Student: A single arginine stands out on the mostly helical patch where an antibody Fv is modelled against our target, a RidA family protein from Burkholderiaceae.

The target is: MNAFPIVRTAGNARMSKMVRAGNLLFLAGQTSSGAPDAGTIEEQATVALARIDALLQQAGSSKQRLLSVTIYLKDIALFDRMNAVWQNWVDPEHLPARCTVQATLGLPELLVEFSVTAAV

The starting Fv is: VH: QVQLVQSGAEVKKPGASVKVSCKASGYTFTDHAMHWVRQAPGQGLEWMGYIFAGNGNTKYHQNFKDRVTMTRDTSISTAYMELSRLRSDDTAVYYCARESEILRFLNFFEYWGQGTTVTVSS VL: DIVMSQSPSSLSASVGDRVTITCKSSQSDSRSKFLPFFLAWYQQKPGKSPKLLIYWAHKRQSGVPDRFSGSGSGTDFTLTISSLQPEDFATYYCQQSLNGITFGQGTKLEIK

Predicted structure:
Amino acid sequence: MNAFPIVRTAGNARMSKMVRAGNLLFLAGQTSSGAPDAGTIEEQATVALARIDALLQQAGSSKQRLLSVTIYLKDIALFDRMNAVWQNWVDPEHLPARCTVQATLGLPELLVEFSVTAAV
Amino acid sequence: QVQLVQSGAEVKKPGASVKVSCKASGYTFTDHAMHWVRQAPGQGLEWMGYIFAGNGNTKYHQNFKDRVTMTRDTSISTAYMELSRLRSDDTAVYYCARESEILRFLNFFEYWGQGTTVTVSS
Amino acid sequence: DIVMSQSPSSLSASVGDRVTITCKSSQSDSRSKFLPFFLAWYQQKPGKSPKLLIYWAHKRQSGVPDRFSGSGSGTDFTLTISSLQPEDFATYYCQQSLNGITFGQGTKLEIK
């Protein structure tokens, strides 16, 4: 059996935007970074989830092929508001494994970050 | 600076096809979708579909699905929209459009080509 | 398709006037609470391409004057021009991208 091909989509000097290993796809953490008008959790989650869609589509995948999603919230009190955006976005027939935890994020203005793996 | 430059005006007979080009510059062409929107004389805007330039994946509006083909040539950063079996009511200005960089896949069209007038007359 | 109904289809106004244009979505289910995050307004002058004015129903695109504002929620949205200028005579379109991509039929704003 040949070794799994690994394809890396360029990100920055520190990381790939996404990595494909065989049938598995790993996304860099997705936030609303660079969208300064995204101030609320709803705005930030909407931007981040749309960026996930873009990366999945670029890789030939889709949100119906999500495997695992870890959600980091700056403040766990935002949980219900983030979930409302998530439930509107996710395909209810293809729900990923998911966990949600509170964490200090990489930039002070960020409220949410998504760590995503998917099948290709 | 993002620029979208479209091919020139076309006059066609009913039943013919037209292929409009949109040359992109000022950004990484393969990272974005190119959308096509048309506007009949005196009428509003009608979304036709998109092509994702990186992999060629398309999505077409139901009204055009049977007659439109969107393609691209990544070596010259150019998208194409071909509409076949033209009718007189296909007379319109055809625009290519790209969404905002920071709001990708939310489909807010920040950049537009100058438009290509297609006239279908017998 | 989701229909975006604009009102009025045309109006005449003078420089300095306050103008409002409305846009109503046929999206009637619970998803309509998210429509503001997928709602935009465009300006189009004769012979020109559309210009993005407002996104997320309320946010001005960079370079758009403060006199333009957007508001609304659910299915009902408004574009307001607080003090009309000569360069504002144009046709205005709303657009939704929550469910497909559809534009309103347009509102033509004319001088006098």

Tutor: That is target R51. Every structure and binding outcome here is computed, and none is measured. Numbering is sequential along each chain. Antibody residues are marked heavy or light, and all others belong to the target.

Student: Light F34, in CDR-L1, rests against target A84, V85 and N88. Is light F34H expected to keep, gain or lose binding?

Tutor: Likely to lose it. The variant has no reliable placement on the target. The smaller, more polar histidine probably covers alanine and valine less well.

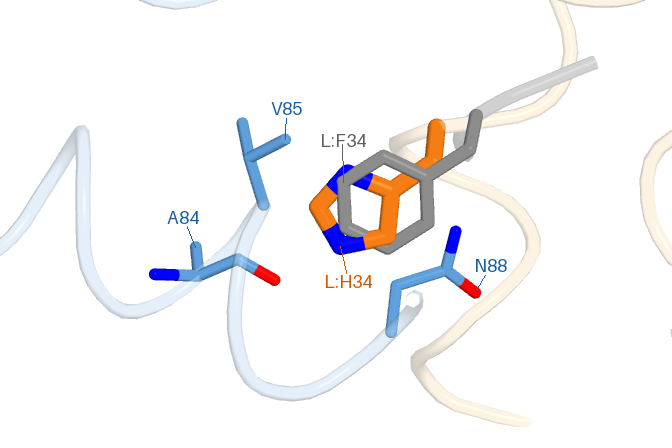
Light F34H beside target A84, V85 and N88, with the old side chain gray, the new one orange and target residues blue. These views use one predicted model apiece and draw its polar contacts as dashes; only those that persist from model to model count as bonds in the text.

Student: Heavy A33, in CDR-H1, has no steady contact. Does heavy A33Y bind less well than the running best, still the starting design?

Tutor: Yes, it is predicted to bind less well. Its position on the target is uncertain, so a lack of room for tyrosine is only a guess.

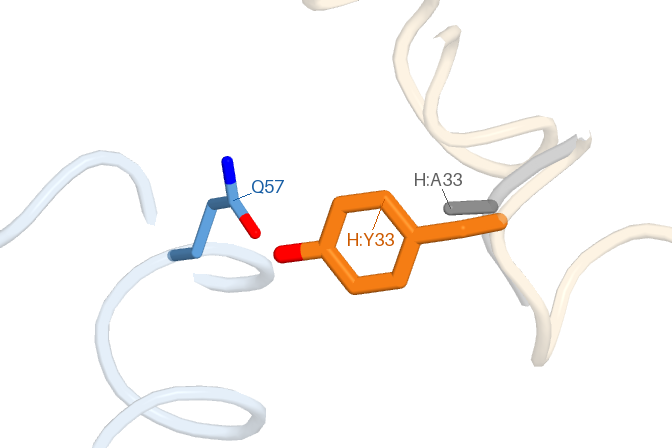
Heavy A33Y laid onto the earlier design's pose, near target Q57.

Student: Light L98, in CDR-L3, grazes target N88. Is light L98Y deleterious to binding?

Tutor: Yes, deleterious in the prediction. No dependable complex emerges, though a bulky ring may fit poorly at this edge.

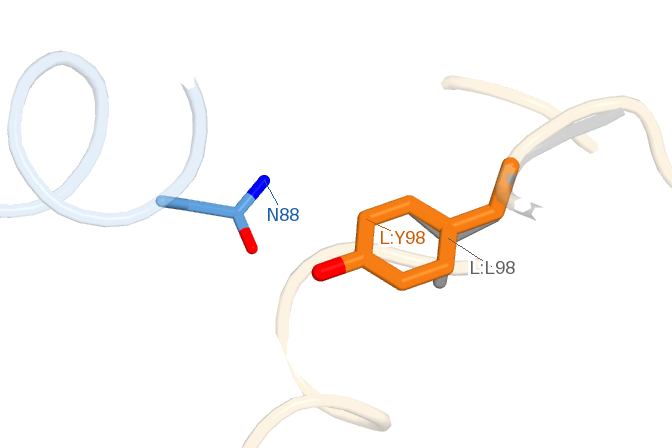
Light L98Y laid onto the earlier design's pose, near target N88.

Student: Light F37, in CDR-L1, lies against target E42 and E43. Should light F37K keep, gain or lose binding?

Tutor: It is likely to lose binding, and its contacts cannot be assigned. Lysine looks attractive beside glutamates, but a broad ring covering their carbon stems may matter more than an opposite charge.

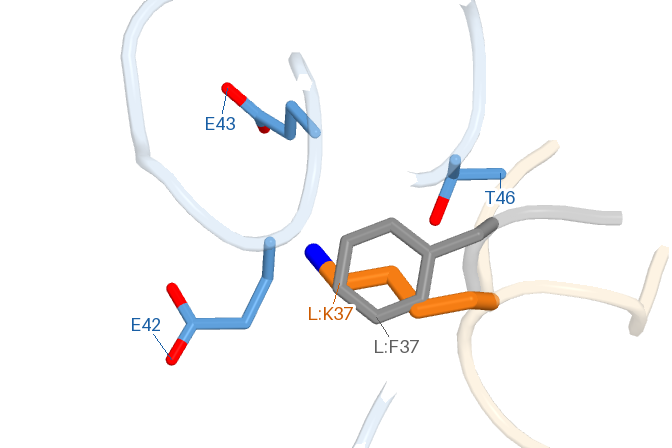
Light F37K beside target E42, E43 and T46.

Student: Back at light F34, over target A84, V85 and N88, does light F34Y bind less well than the running best?

Tutor: Yes, less well as modelled, with no trustworthy pose. Histidine and tyrosine both add polarity, which suggests this patch prefers a purely hydrocarbon ring.

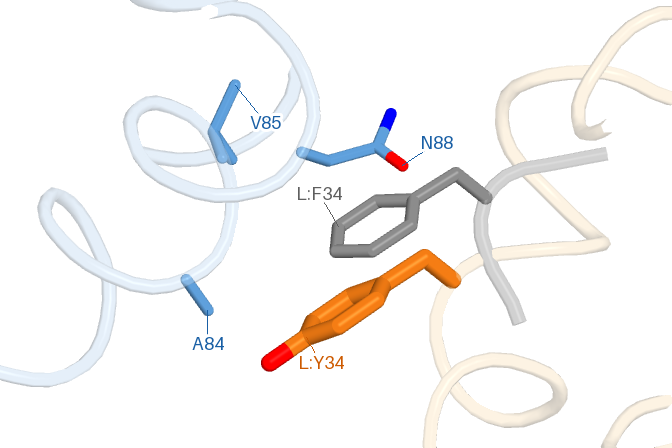
Light F34Y beside target A84, V85 and N88.

Student: In CDR-H2, heavy F52 leans on target Q58, and heavy N55 hydrogen-bonds to the Q57 backbone. Is heavy F52N + heavy N55Q deleterious?

Tutor: Yes, it is predicted to be, and the binding arrangement is unresolved. Removing the ring or lengthening the amide side chain could be responsible, but this trial cannot separate them.

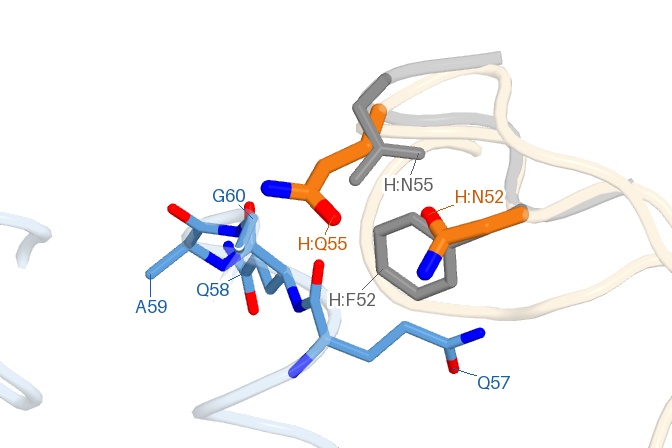
Heavy F52N + heavy N55Q laid onto the earlier design's pose, near target Q57, Q58, A59 and G60.

Student: Heavy F105, in CDR-H3, presses against target A50, D53, A54 and Q57. Is heavy F105G expected to keep, gain or lose binding?

Tutor: Likely to gain, by a large margin, so it becomes the running best. Glycine only brushes A50 and A54. Perhaps the ring crowds the helix, or glycine lets the loop bend more comfortably. A side chain can touch plenty without helping.

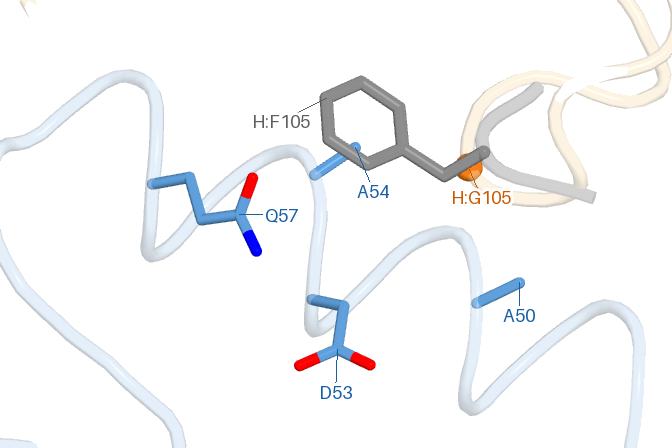
Heavy F105G beside target A50, D53, A54 and Q57.

Student: With that glycine carried forward, heavy A33 still lacks a steady contact. Does heavy A33Y bind less well than this running best?

Tutor: Yes, the prediction is weaker binding. Tyrosine sits against target A54 and Q58 and hydrogen-bonds to both backbones. These look like useful contacts and do not explain the loss.

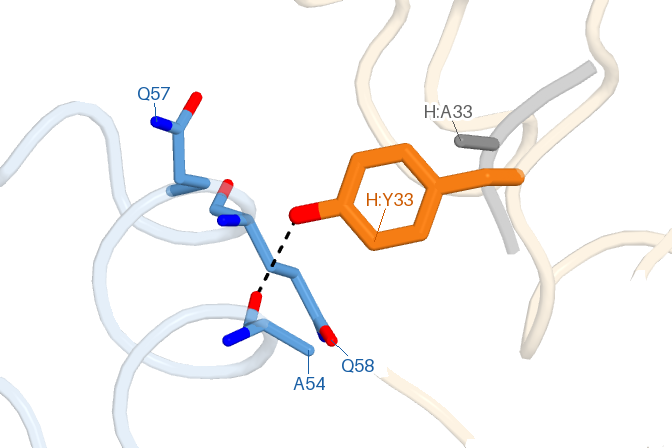
Heavy A33Y beside target A54, Q57 and Q58.

Student: Heavy T30, in CDR-H1, makes no lasting contact either. Is heavy T30L deleterious?

Tutor: Yes, deleterious as computed. Leucine does not engage the target, so contacts offer no explanation. A greasy side chain may suit the loop less well than threonine.

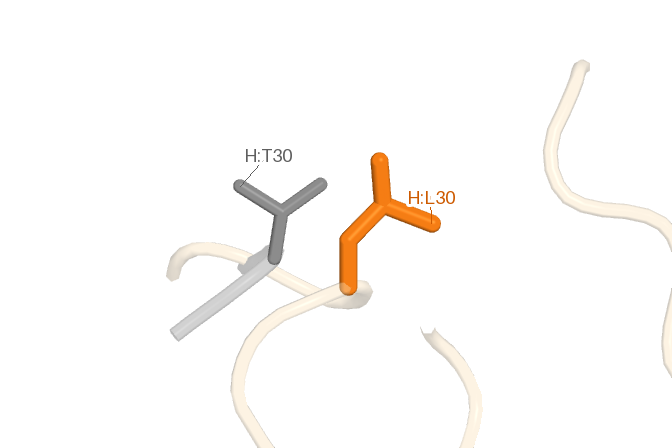
Heavy T30L, with no target residue close enough to be drawn.

Student: Light F37 now covers target E42, E43 and T46. Should light F37S keep, gain or lose binding?

Tutor: It is likely to lose a great deal. Serine retains only a faint touch on T46. Together with the lysine result, this suggests the site needs the ring's broad surface.

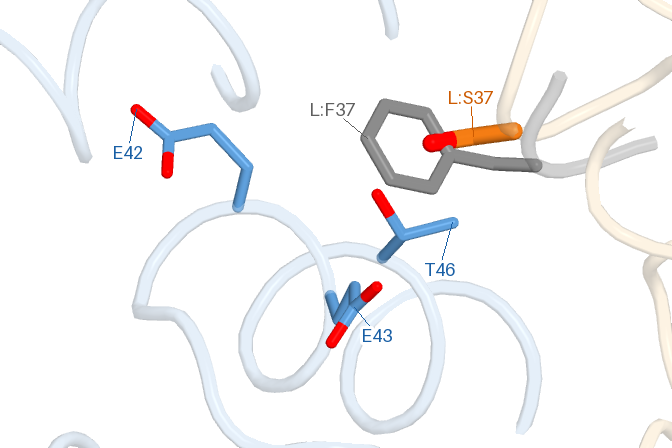
Light F37S beside target E42, E43 and T46.

Student: Heavy I102, in CDR-H3, touches target G34 and hydrogen-bonds through its own backbone to R51. Does heavy I102R bind less well than the running best?

Tutor: No, about as well in the prediction, and the running best keeps isoleucine. The G34 contact disappears while the bond to R51 survives, so that bit of packing seems dispensable.

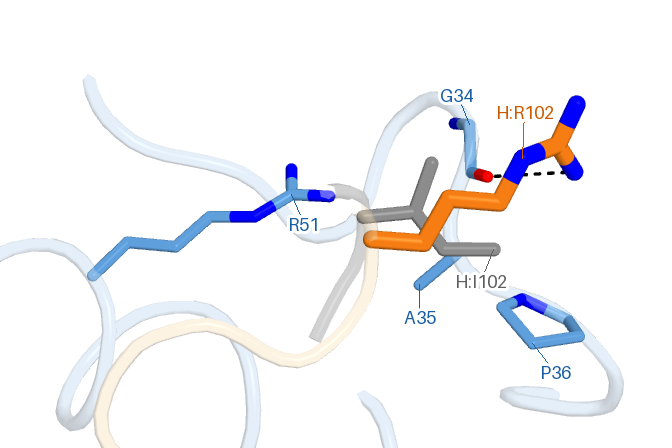
Heavy I102R beside target G34, A35, P36 and R51.

Student: Heavy R104, in the same loop, sits near target K17, another positive charge. Is heavy R104P deleterious?

Tutor: Yes, it is predicted to be. Proline skims R51, and light F34 loses its contact with V85. The charge conflict is gone, but proline's constrained backbone may reshape the loop and shift the Fv.

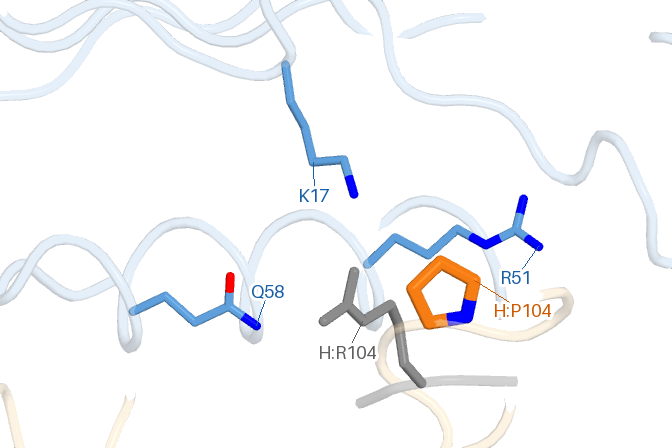
Heavy R104P beside target K17, R51 and Q58.

Student: Returning to heavy I102, with its G34 contact and backbone bond to R51, is heavy I102D expected to keep, gain or lose binding?

Tutor: Likely to lose it. Aspartate holds no steady contact, although its charge complements R51. Since arginine preserves the backbone bond and is tolerated, losing that bond may be the cost.

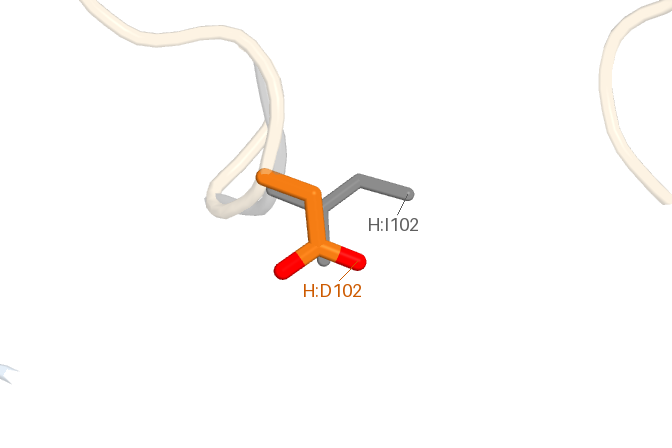
Heavy I102D, with the old binder laid onto the new pose and no target residue close enough to be drawn.

Student: Light F38, in CDR-L1, rests on target T46. Does light F38Y bind less well than the running best?

Tutor: No, it is predicted to bind better and is carried forward. Tyrosine only grazes T46 and N88, but light R31 gains a hydrogen bond to N88, and heavy Y50 settles against Q57. The added hydroxyl may help indirectly, by adjusting how the Fv sits.

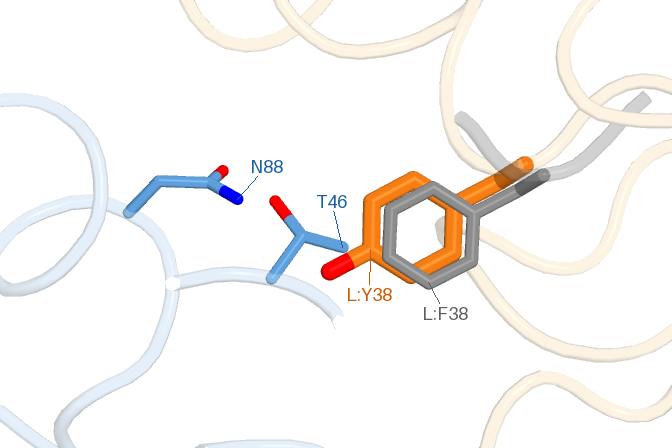
Light F38Y beside target T46 and N88.

Student: Heavy A33 still has no steady partner, and light L98 just reaches target N88. Is heavy A33Y + light L98A deleterious?

Tutor: No, it is predicted to be advantageous, and both substitutions join the running best. Heavy Y33 again lies against A54 and Q58 and bonds to their backbones, while light A98 has no stable contact. Heavy N55 and heavy N57 gain hydrogen bonds to the Q58 backbone, as light R31 does to the N88 backbone. Heavy D31 loses its salt bridge with K17 and its bond to Q58, and heavy Y50 stops packing against Q57.

The smaller light residue might let the Fv accommodate the tyrosine, but neither substitution can take the credit. Light L98A is never tried alone, and the earlier heavy A33Y trials lack light Y38.

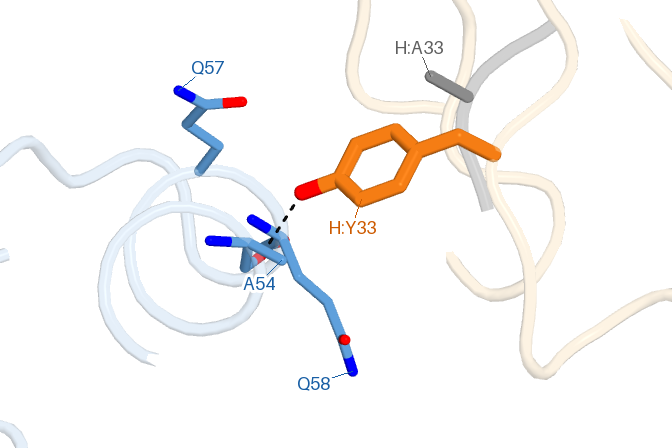
Heavy A33Y beside target A54, Q57 and Q58.

Student: Heavy F52 still leans on target Q58. Should heavy F52L keep, gain or lose binding?

Tutor: It is likely to lose heavily. Leucine meets Q57 instead, and heavy Y33 loses both bonds to the target backbone and its packing against A54. Heavy D31 regains the K17 salt bridge and heavy N55 bonds to the Q57 backbone, apparently without compensating. The phenylalanine probably helps hold the tyrosine in place.

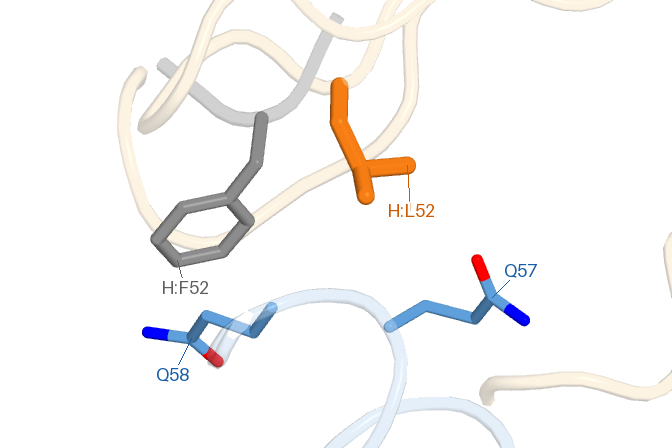
Heavy F52L beside target Q57 and Q58.

Student: Heavy G105 only brushes target A50 and A54. Does heavy G105F bind less well than the running best?

Tutor: Yes, less well as modelled, so glycine stays. The ring again covers A50, D53, A54 and Q57. Heavy Y50 gains packing against Q57 and heavy I102 against G34, while light K59 loses its packing against D37. Glycine is favored in both backgrounds, consistent with a need for room or flexibility.

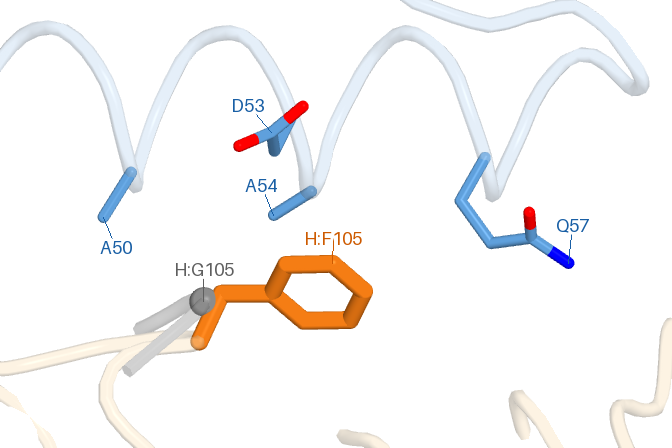
Heavy G105F beside target A50, D53, A54 and Q57.

Student: Which design ranks best overall?

Tutor: The one carrying heavy A33Y + heavy F105G + light F38Y + light L98A. It is predicted to bind far better than the start, with a confidently modelled interface.

Its sequence is: VH: QVQLVQSGAEVKKPGASVKVSCKASGYTFTDHYMHWVRQAPGQGLEWMGYIFAGNGNTKYHQNFKDRVTMTRDTSISTAYMELSRLRSDDTAVYYCARESEILRGLNFFEYWGQGTTVTVSS VL: DIVMSQSPSSLSASVGDRVTITCKSSQSDSRSKFLPFYLAWYQQKPGKSPKLLIYWAHKRQSGVPDRFSGSGSGTDFTLTISSLQPEDFATYYCQQSANGITFGQGTKLEIK

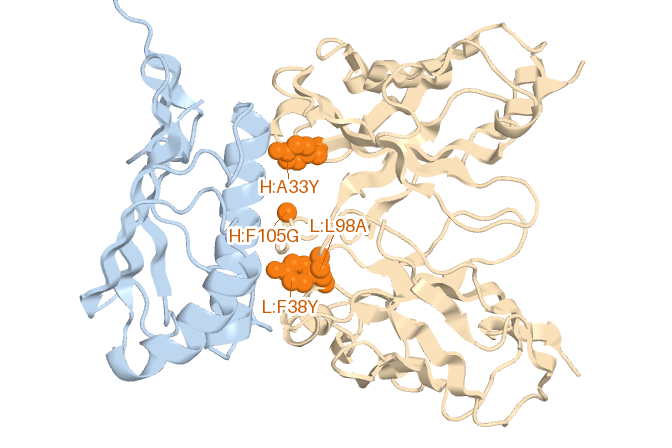
The whole final complex, with the target pale blue, the binder pale orange and side chains that differ from the start as orange spheres.

Student: What does this target want from a binder?

Tutor: The predictions favor phenylalanine rings against its helices: light F34 on A84, V85 and N88, light F37 on E42, E43 and T46, and heavy F52 on Q58. They also favor glycine at heavy 105, tyrosine at light 38, and a residue at heavy 102 that preserves the backbone bond to R51. Heavy Y33 is favored only in the design that also has light A98 and light Y38.

Other contacts complete the modelled interface, though no trial isolates them. Light W56 covers D37, A38, E43 and V47, light Y55 bonds to D37, and heavy L106 rests on A50. Polar CDR-H2 side chains bond to Q57 and the Q58 backbone, and light R31 to the N88 backbone.

The predictions argue against making those phenylalanines smaller or more polar, and against a bulky ring at heavy 105 or light 98, proline at heavy 104, aspartate at heavy 102 or leucine at heavy 30. On this surface they favor a good fit over simply adding contacts or pairing charges.